Designing a nanobody against arsenate reductase

The target is arsenate reductase from Polynucleobacter, an enzyme that reduces arsenate to arsenite. The site of interest is a surface of helices and adjoining loops, where hydrophobic side chains lie among polar and charged ones.

Target sequence, possibly a single domain of the protein: MITLYHNTKCKTSRDTLEILENSGEPHQVVLYLTTPPSEAELRHIIKATGGSVRDILRQKGTPFEELDLGNPQWSDEDLIGFMLQHPILMNRPIAINGNQGALCRPPEKILDLLS

Starting nanobody (VHH) sequence: QVQLQESGGGLEQPGGSLRLSCATSGVDVSGFLVGWYRQAPGKQRELVATFLGKYPPAYADFVEGRFTISRDNAKNTVYLQMNGLRPEDTAVYYCHAFRFDVELGEIDSYWGQGTQVTVSS

Computed backbone of the complex, before any changes:
Amino acid sequence: MITLYHNTKCKTSRDTLEILENSGEPHQVVLYLTTPPSEAELRHIIKATGGSVRDILRQKGTPFEELDLGNPQWSDEDLIGFMLQHPILMNRPIAINGNQGALCRPPEKILDLLS
Amino acid sequence: QVQLQESGGGLEQPGGSLRLSCATSGVDVSGFLVGWYRQAPGKQRELVATFLGKYPPAYADFVEGRFTISRDNAKNTVYLQMNGLRPEDTAVYYCHAFRFDVELGEIDSYWGQGTQVTVSS
């Protein structure tokens, strides 16, 4: 079963959900800005999407620059802490199927997760 | 609207101490997270210290245990205690407040005007 971490105000996220709905694949949608991932959930997402925190760290439309997150001094643990406090920093949409996941930018990457 | 007023900057000698204050006010100050930033001439603004909600505060590596962020919620004031000052700490220090509105998906972000800290060489 696919879990889609979704932002309703993001066109890429809406396009990805449309592909998923049209596929007929069993799925659930998590509005991660309203129901933020737990620490364990975020670590699973990072691992499933390739293990790089910075690959799922959103810059535009977030406090990324205000918090100086581009600075290499911040460890992965620091960045996880920032993302847990500020869910807007999670890039979107992210699809998870068991231990596999992808940041679906472009939206069609969700097709790699269909069974 | 949130308003931020920094104070407590000044001229100090190496090894000296300063305590910066950031007074916060406005219609709705609850839910904002406050942090300290600095900008030296010709450099980009950089984070010094910030609260992380229920998590311990984050400090930049250059702080090296010399600075401590704290708050007095009764006074709506956030502090930066700066000990062991060095010439490279010379910068304008800003407080910054932001809040993420989960329902709107929007960020409210406000900066103070800054307070100058100068550490003589």
């Amino acid at each position: 079963m696919i879990t889609l971490y979704h932002n309703t105000k993001c066109k890429t996220s809406r396009d990805t959900l449309e592909i998923l709905e049209n596929s007929g694949e069993p799925h659930q949608v998590v509005l991660y800005l309203t129901t933020p991932p737990s620490e364990a959930e975020l670590r699973h997402i990072i691992k499933a999407t390739g293990g790089s925190v910075r690959d799922i760290l959103r810059q535009k439309g977030t406090p990324f620059e205000e918090l100086d997150l581009g600075n290499p001094q911040w460890s992965d643990e620091d960045l996880i802490g920032f993302m847990l406090q500020h869910p807007i920093l999670m890039n979107r949409p992210i699809a998870i199927n068991g231990n596999q996941g992808a940041l679906c930018r472009p939206p069609e990457k969700i097709l790699d997760l269909l069974s | 609207q949130v308003q931020l007023q920094e104070s407590g900057g000044g001229l100090e000698q190496p090894g000296g101490s300063l305590r910066l204050s950031c007074a916060t006010s406005g219609v709705d100050v609850s839910g904002f997270l406050v942090g300290w930033y600095r900008q030296a001439p010709g450099k980009q603004r950089e984070l010094v210290a910030t609260f992380l909600g229920k998590y311990p505060p984050a400090y930049a590596d250059f702080v090296e245990g010399r600075f401590t962020i704290s708050r007095d919620n009764a006074k709506n004031t956030v502090y930066l205690q700066m000990n062991g000052l060095r010439p490279e700490d010379t910068a304008v220090y800003y407080c910054h407040a932001f809040r993420f509105d989960v329902e709107l998906g929007e960020i409210d972000s406000y900066w103070g005007q800054g307070t100058q800290v100068t550490v003589s060489s």

All structures and binding outcomes here come from a model that predicts structure, and none is measured. Residues are numbered sequentially along each chain, not by an antibody scheme. Each round alters the incumbent, the best binder so far, in its binding loops (CDR1, CDR2 or CDR3).

1. The substitution p.Leu52Arg puts a long, positively charged side chain in CDR2. The starting binder cannot be placed reliably on the target, so its Leu52 has no assignable contacts. The predicted effect is negative. The variant's placement is also uncertain, leaving no structural explanation.

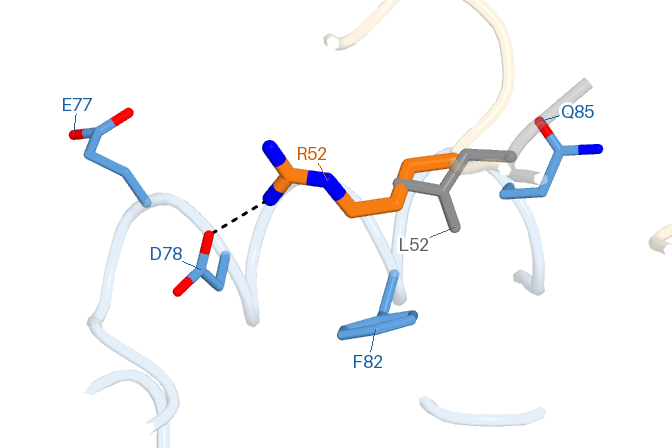
The substitution p.Leu52Arg, with the old side chain gray, the new one orange, and target Glu77, Asp78, Phe82 and Gln85 blue. Here and below, any dashes link polar atoms that lie close in one sampled model; a bond that most other predictions lack is treated as absent in the text.

2. In CDR3, p.Phe98Asn exchanges an aromatic ring, whose partners are unknown, for a small amide. The variant scores below the starting design. It has no dependable binding geometry from which to read a cause.

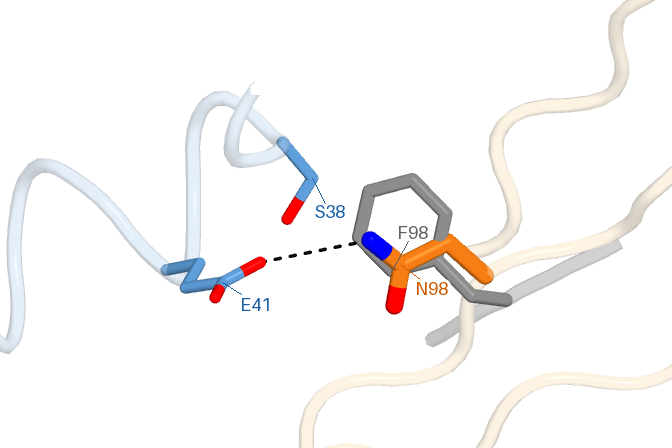
The substitution p.Phe98Asn with target Ser38 and Glu41, the old binder overlaid on the new pose.

3. Also in CDR3, p.His96Arg replaces a histidine with no established contacts. This design comes out behind in the prediction, again without a clear placement, and the starting sequence remains the incumbent.

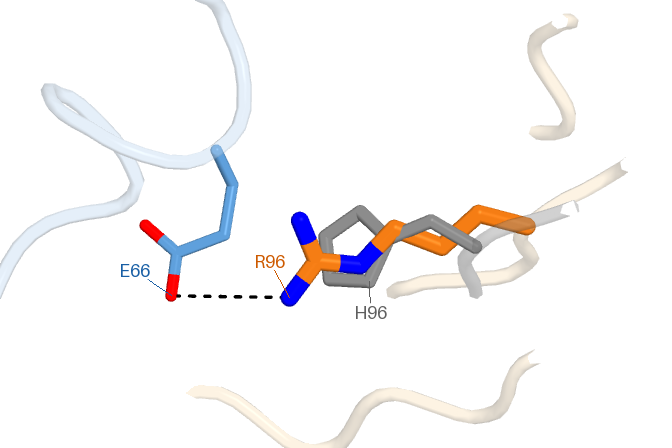
The substitution p.His96Arg beside target Glu66.

4. With p.Leu104Tyr, a CDR3 leucine of undetermined contacts becomes a hydroxyl-bearing aromatic residue. The predicted effect is positive, and the variant becomes the incumbent. The binder now has an interpretable pose, yet its Tyr104 makes no consistent contact with the target. An influence on loop shape is possible, but the contacts do not explain the gain.

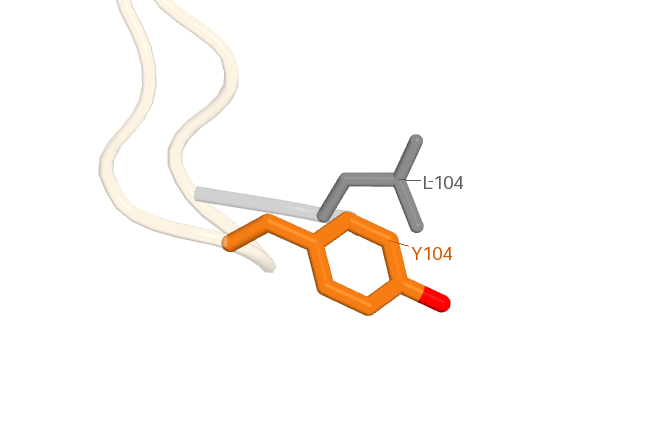
The substitution p.Leu104Tyr, the old binder overlaid on the new pose, with no target residue near enough to draw.

5. The substitution p.Phe98Glu puts an acid where the CDR3 ring rests against target Pro63, Leu67 and His86. It scores far below the incumbent, and the binder loses its defined placement. Glutamate probably cannot replace the ring's packing on this largely nonpolar patch, a reading also compatible with the asparagine result in round 2.

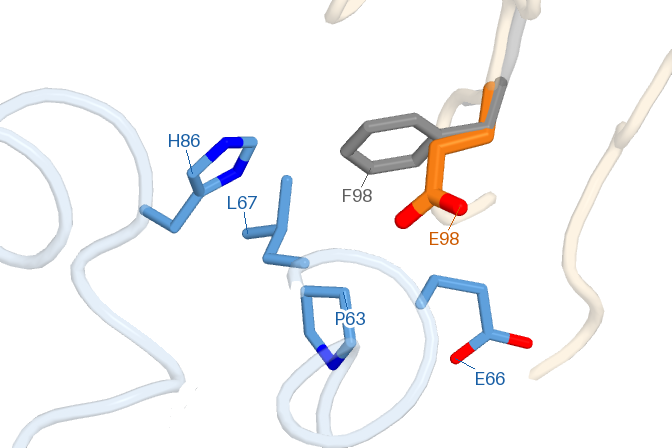
The substitution p.Phe98Glu, overlaid on the earlier pose, with target Pro63, Glu66, Leu67 and His86.

6. Two CDR3 residues become smaller and polar in p.Phe100Ser/p.Ile107Thr. Both originally touch target Pro63, and the phenylalanine also reaches target Ile88. The pair comes out behind in the prediction, with no reliable pose. Loss of hydrophobic cover around the proline is a plausible cause, though the two effects cannot be separated.

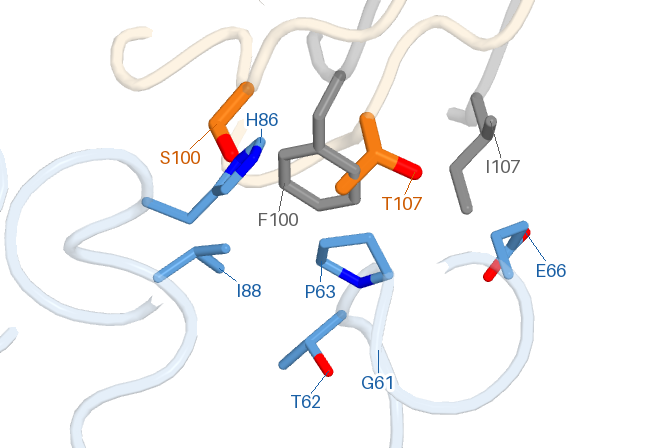
The pair p.Phe100Ser/p.Ile107Thr among target residues including Pro63, Glu66, His86 and Ile88.

7. In CDR2, p.Tyr55Met/p.Ala58Val changes a tyrosine lying against target Leu84 and an alanine lying against target Phe82. The predicted effect is negative, and the placement becomes uncertain. Valine may crowd the target's ring, or methionine may pack less well than tyrosine, but neither is tested alone.

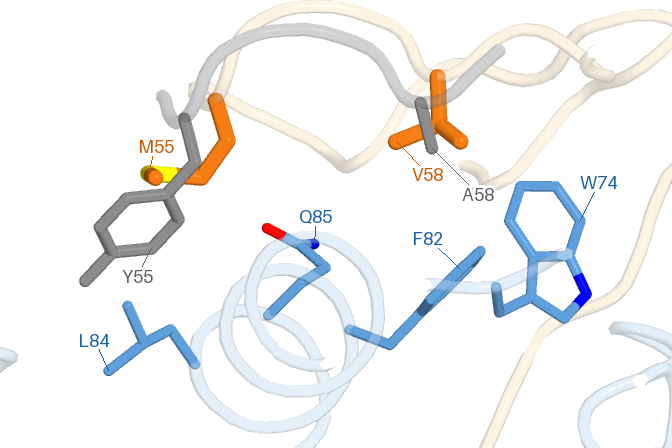
The pair p.Tyr55Met/p.Ala58Val with target Trp74, Phe82, Leu84 and Gln85.

8. The single substitution p.Ile107Gln gives CDR3 an amide where isoleucine meets target Pro63. The variant scores below the incumbent and cannot be positioned with confidence. Together with round 6, this suggests that a nonpolar side chain better suits the proline ring.

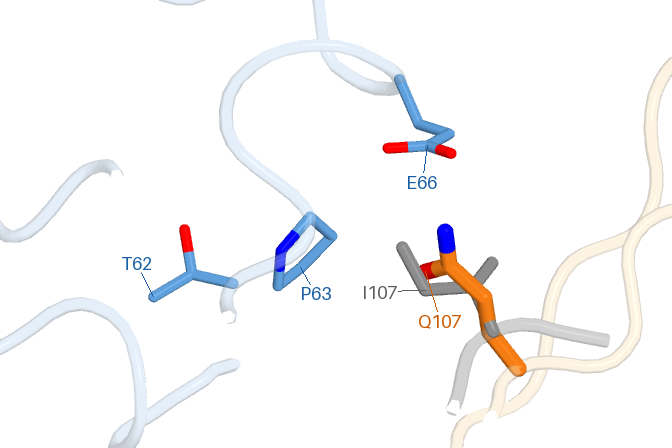
The substitution p.Ile107Gln, overlaid on the earlier pose, with target Thr62, Pro63 and Glu66.

9. The pair p.Tyr55Arg/p.Gly105Glu adds a charge to both CDR2 and CDR3. The tyrosine touches target Leu84, while the glycine has no lasting partner. This design comes out ahead in the prediction, and both substitutions are carried forward. Binder Arg55 forms a salt bridge with target Glu39 and lies against Gly81, although the target's positive Arg43 is close. Binder Glu105 hydrogen-bonds to target Asn7 and contacts Lys9. Either set of interactions could account for the gain.

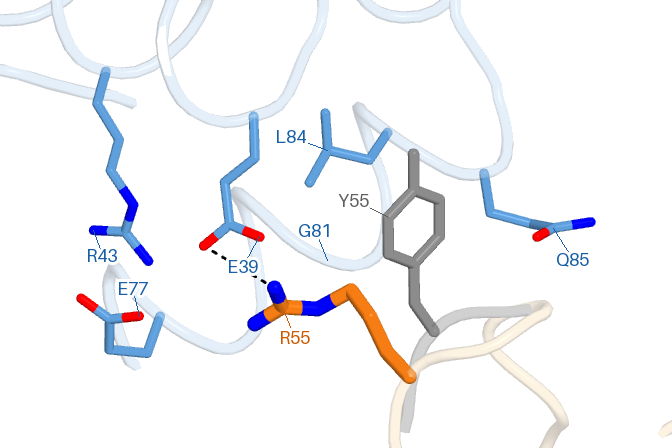
The substitution p.Tyr55Arg with target residues including Glu39, Arg43, Gly81 and Leu84.

10. Next, p.Arg55Ser shortens the CDR2 residue that pairs with target Glu39 and touches Gly81. The predicted effect is strongly negative. Serine keeps no stable target contact, which suggests that arginine's reach and salt bridge outweigh any repulsion from target Arg43.

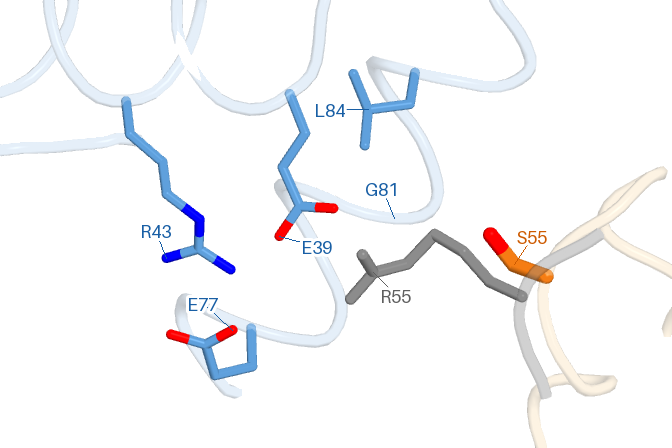
The substitution p.Arg55Ser with target Glu39, Arg43, Glu77, Gly81 and Leu84.

11. The substitution p.Leu52Tyr enlarges a CDR2 side chain seated on target Gly81 and Phe82. It scores far below the incumbent. Tyrosine retains both contacts and adds a hydrogen bond to the backbone of target Asp78. Meanwhile CDR3 changes partners: binder Ile107 trades target Pro63 for Glu66, and binder Glu105 leaves target Lys9 for a salt bridge with Arg58. The larger ring may shift the binder, but these contacts do not clearly explain so large a loss.

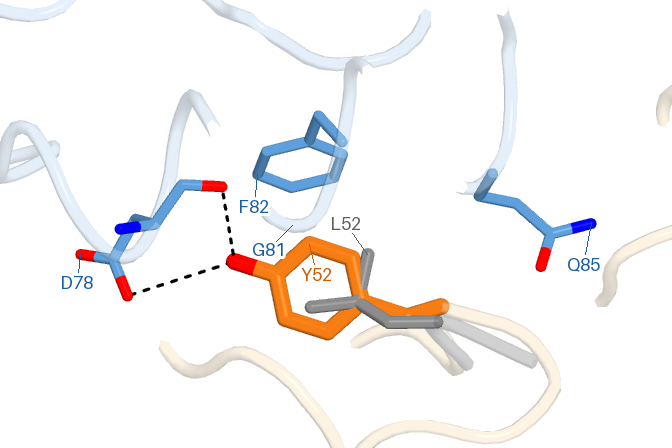
The substitution p.Leu52Tyr with target Asp78, Gly81, Phe82 and Gln85.

12. In p.Arg55Asn/p.Tyr59Arg, the CDR2 arginine paired with target Glu39 changes along with a tyrosine that only grazes target Trp74. The variant comes out far behind in the prediction. Binder Asn55 merely brushes target Gly81 and Leu84, and binder Arg59 remains marginal at target Trp74. The missing salt bridge probably contributes, and a positive charge at position 59 does not appear to replace it.

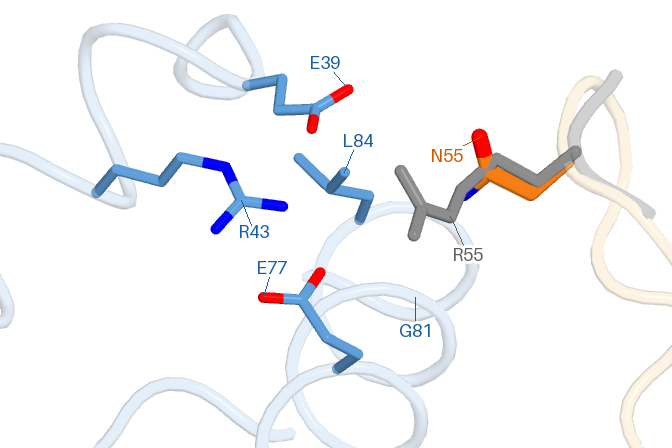
The substitution p.Arg55Asn with target Glu39, Arg43, Glu77, Gly81 and Leu84.

13. In CDR1, p.Leu33Gln places an amide where leucine contacts target Gln85 and His86. The variant scores above the incumbent and replaces it. Binder Gln33 fits against target Leu67 and His86 and hydrogen-bonds to the histidine, so it probably helps by combining packing with a polar bond. Binder Phe98 and Ile107 also gain contact with target Glu66, the isoleucine giving up target Thr62. Binder Glu105 leaves target Lys9 for a salt bridge with target Arg58.

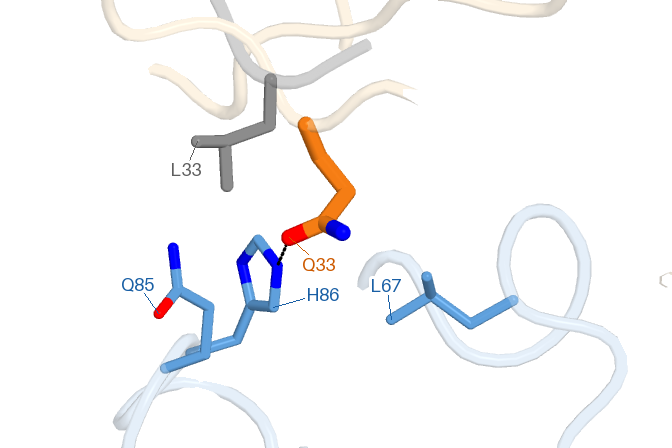
The substitution p.Leu33Gln with target Leu67, Gln85 and His86.

14. On this new background, p.Leu52Tyr again replaces the leucine on target Gly81 and Phe82. Its predicted effect is negative by a wide margin. The tyrosine now rests on target Gln85, and the backbone of binder Gly53 loses its hydrogen bond to that residue. The salt bridge from binder Glu105 to target Arg58 also disappears. The ring seems too bulky to fit without disturbing other contacts.

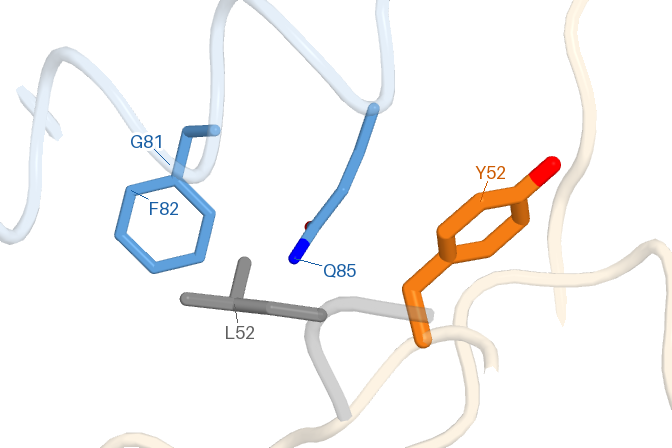
The substitution p.Leu52Tyr with target Gly81, Phe82 and Gln85.

15. The pair p.Leu52Tyr/p.Ile107Val changes the same leucine and trims the CDR3 isoleucine that touches target Pro63 and Glu66. It scores far below the incumbent. The tyrosine lies on target Gln85 and His86, while the valine retains only target Glu66. Binder Gln33 loses its packing against target His86, binder Gly53 its bond to Gln85, and binder Arg55 its bridge to Glu39. Rounds 11 and 14 implicate the tyrosine, but valine's share is unknown.

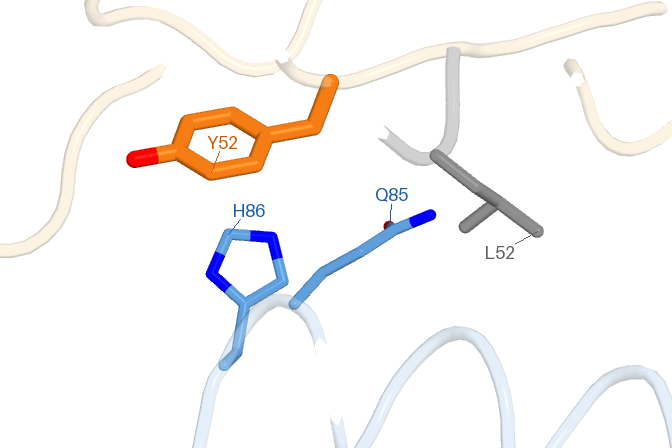
The substitution p.Leu52Tyr with target Gln85 and His86, the old binder overlaid on the new pose.

16. Made alone, p.Arg55Asn replaces the arginine that bridges to target Glu39, near Arg43 and Gly81. The design comes out behind in the prediction, and the incumbent stays. Asparagine only skims target Gly81 and Leu84. Like serine, it probably lacks the length and charge to engage the target's glutamate.

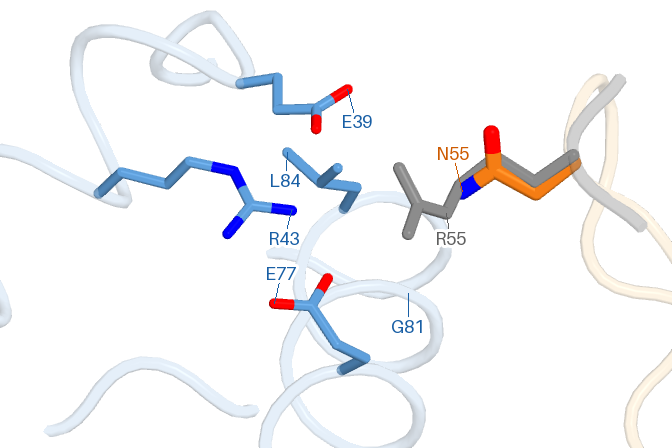
The substitution p.Arg55Asn among target Glu39, Arg43, Glu77, Gly81 and Leu84.

The best design overall comes from round 13 and carries p.Leu33Gln/p.Tyr55Arg/p.Leu104Tyr/p.Gly105Glu. It scores far above the start in the prediction, and its interface is modelled with moderate confidence.

Final sequence: QVQLQESGGGLEQPGGSLRLSCATSGVDVSGFQVGWYRQAPGKQRELVATFLGKRPPAYADFVEGRFTISRDNAKNTVYLQMNGLRPEDTAVYYCHAFRFDVEYEEIDSYWGQGTQVTVSS

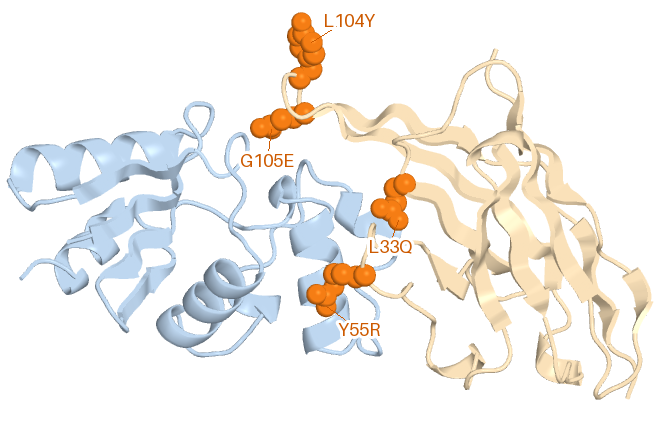
The final complex, with the target pale blue, the binder pale orange, and side chains that differ from the start as orange spheres.

Against this target, the predictions favor hydrophobic CDR3 side chains around target Pro63: phenylalanine at binder position 98, isoleucine at 107 and, on less direct evidence, phenylalanine at 100. Nearby, they favor glutamine at binder position 33, which can hydrogen-bond to target His86. In CDR2 they prefer leucine at 52, on target Gly81 and Phe82, and a long, positive arginine at 55 that reaches target Glu39. Binder Tyr104 is favored without an evident contact, while binder Glu105 pairs with target Arg58 but is never tested alone. The changes to avoid, by these predictions, are polar replacements in the hydrophobic CDR3 cluster, a bulky tyrosine or arginine at 52, and a short, neutral side chain at 55.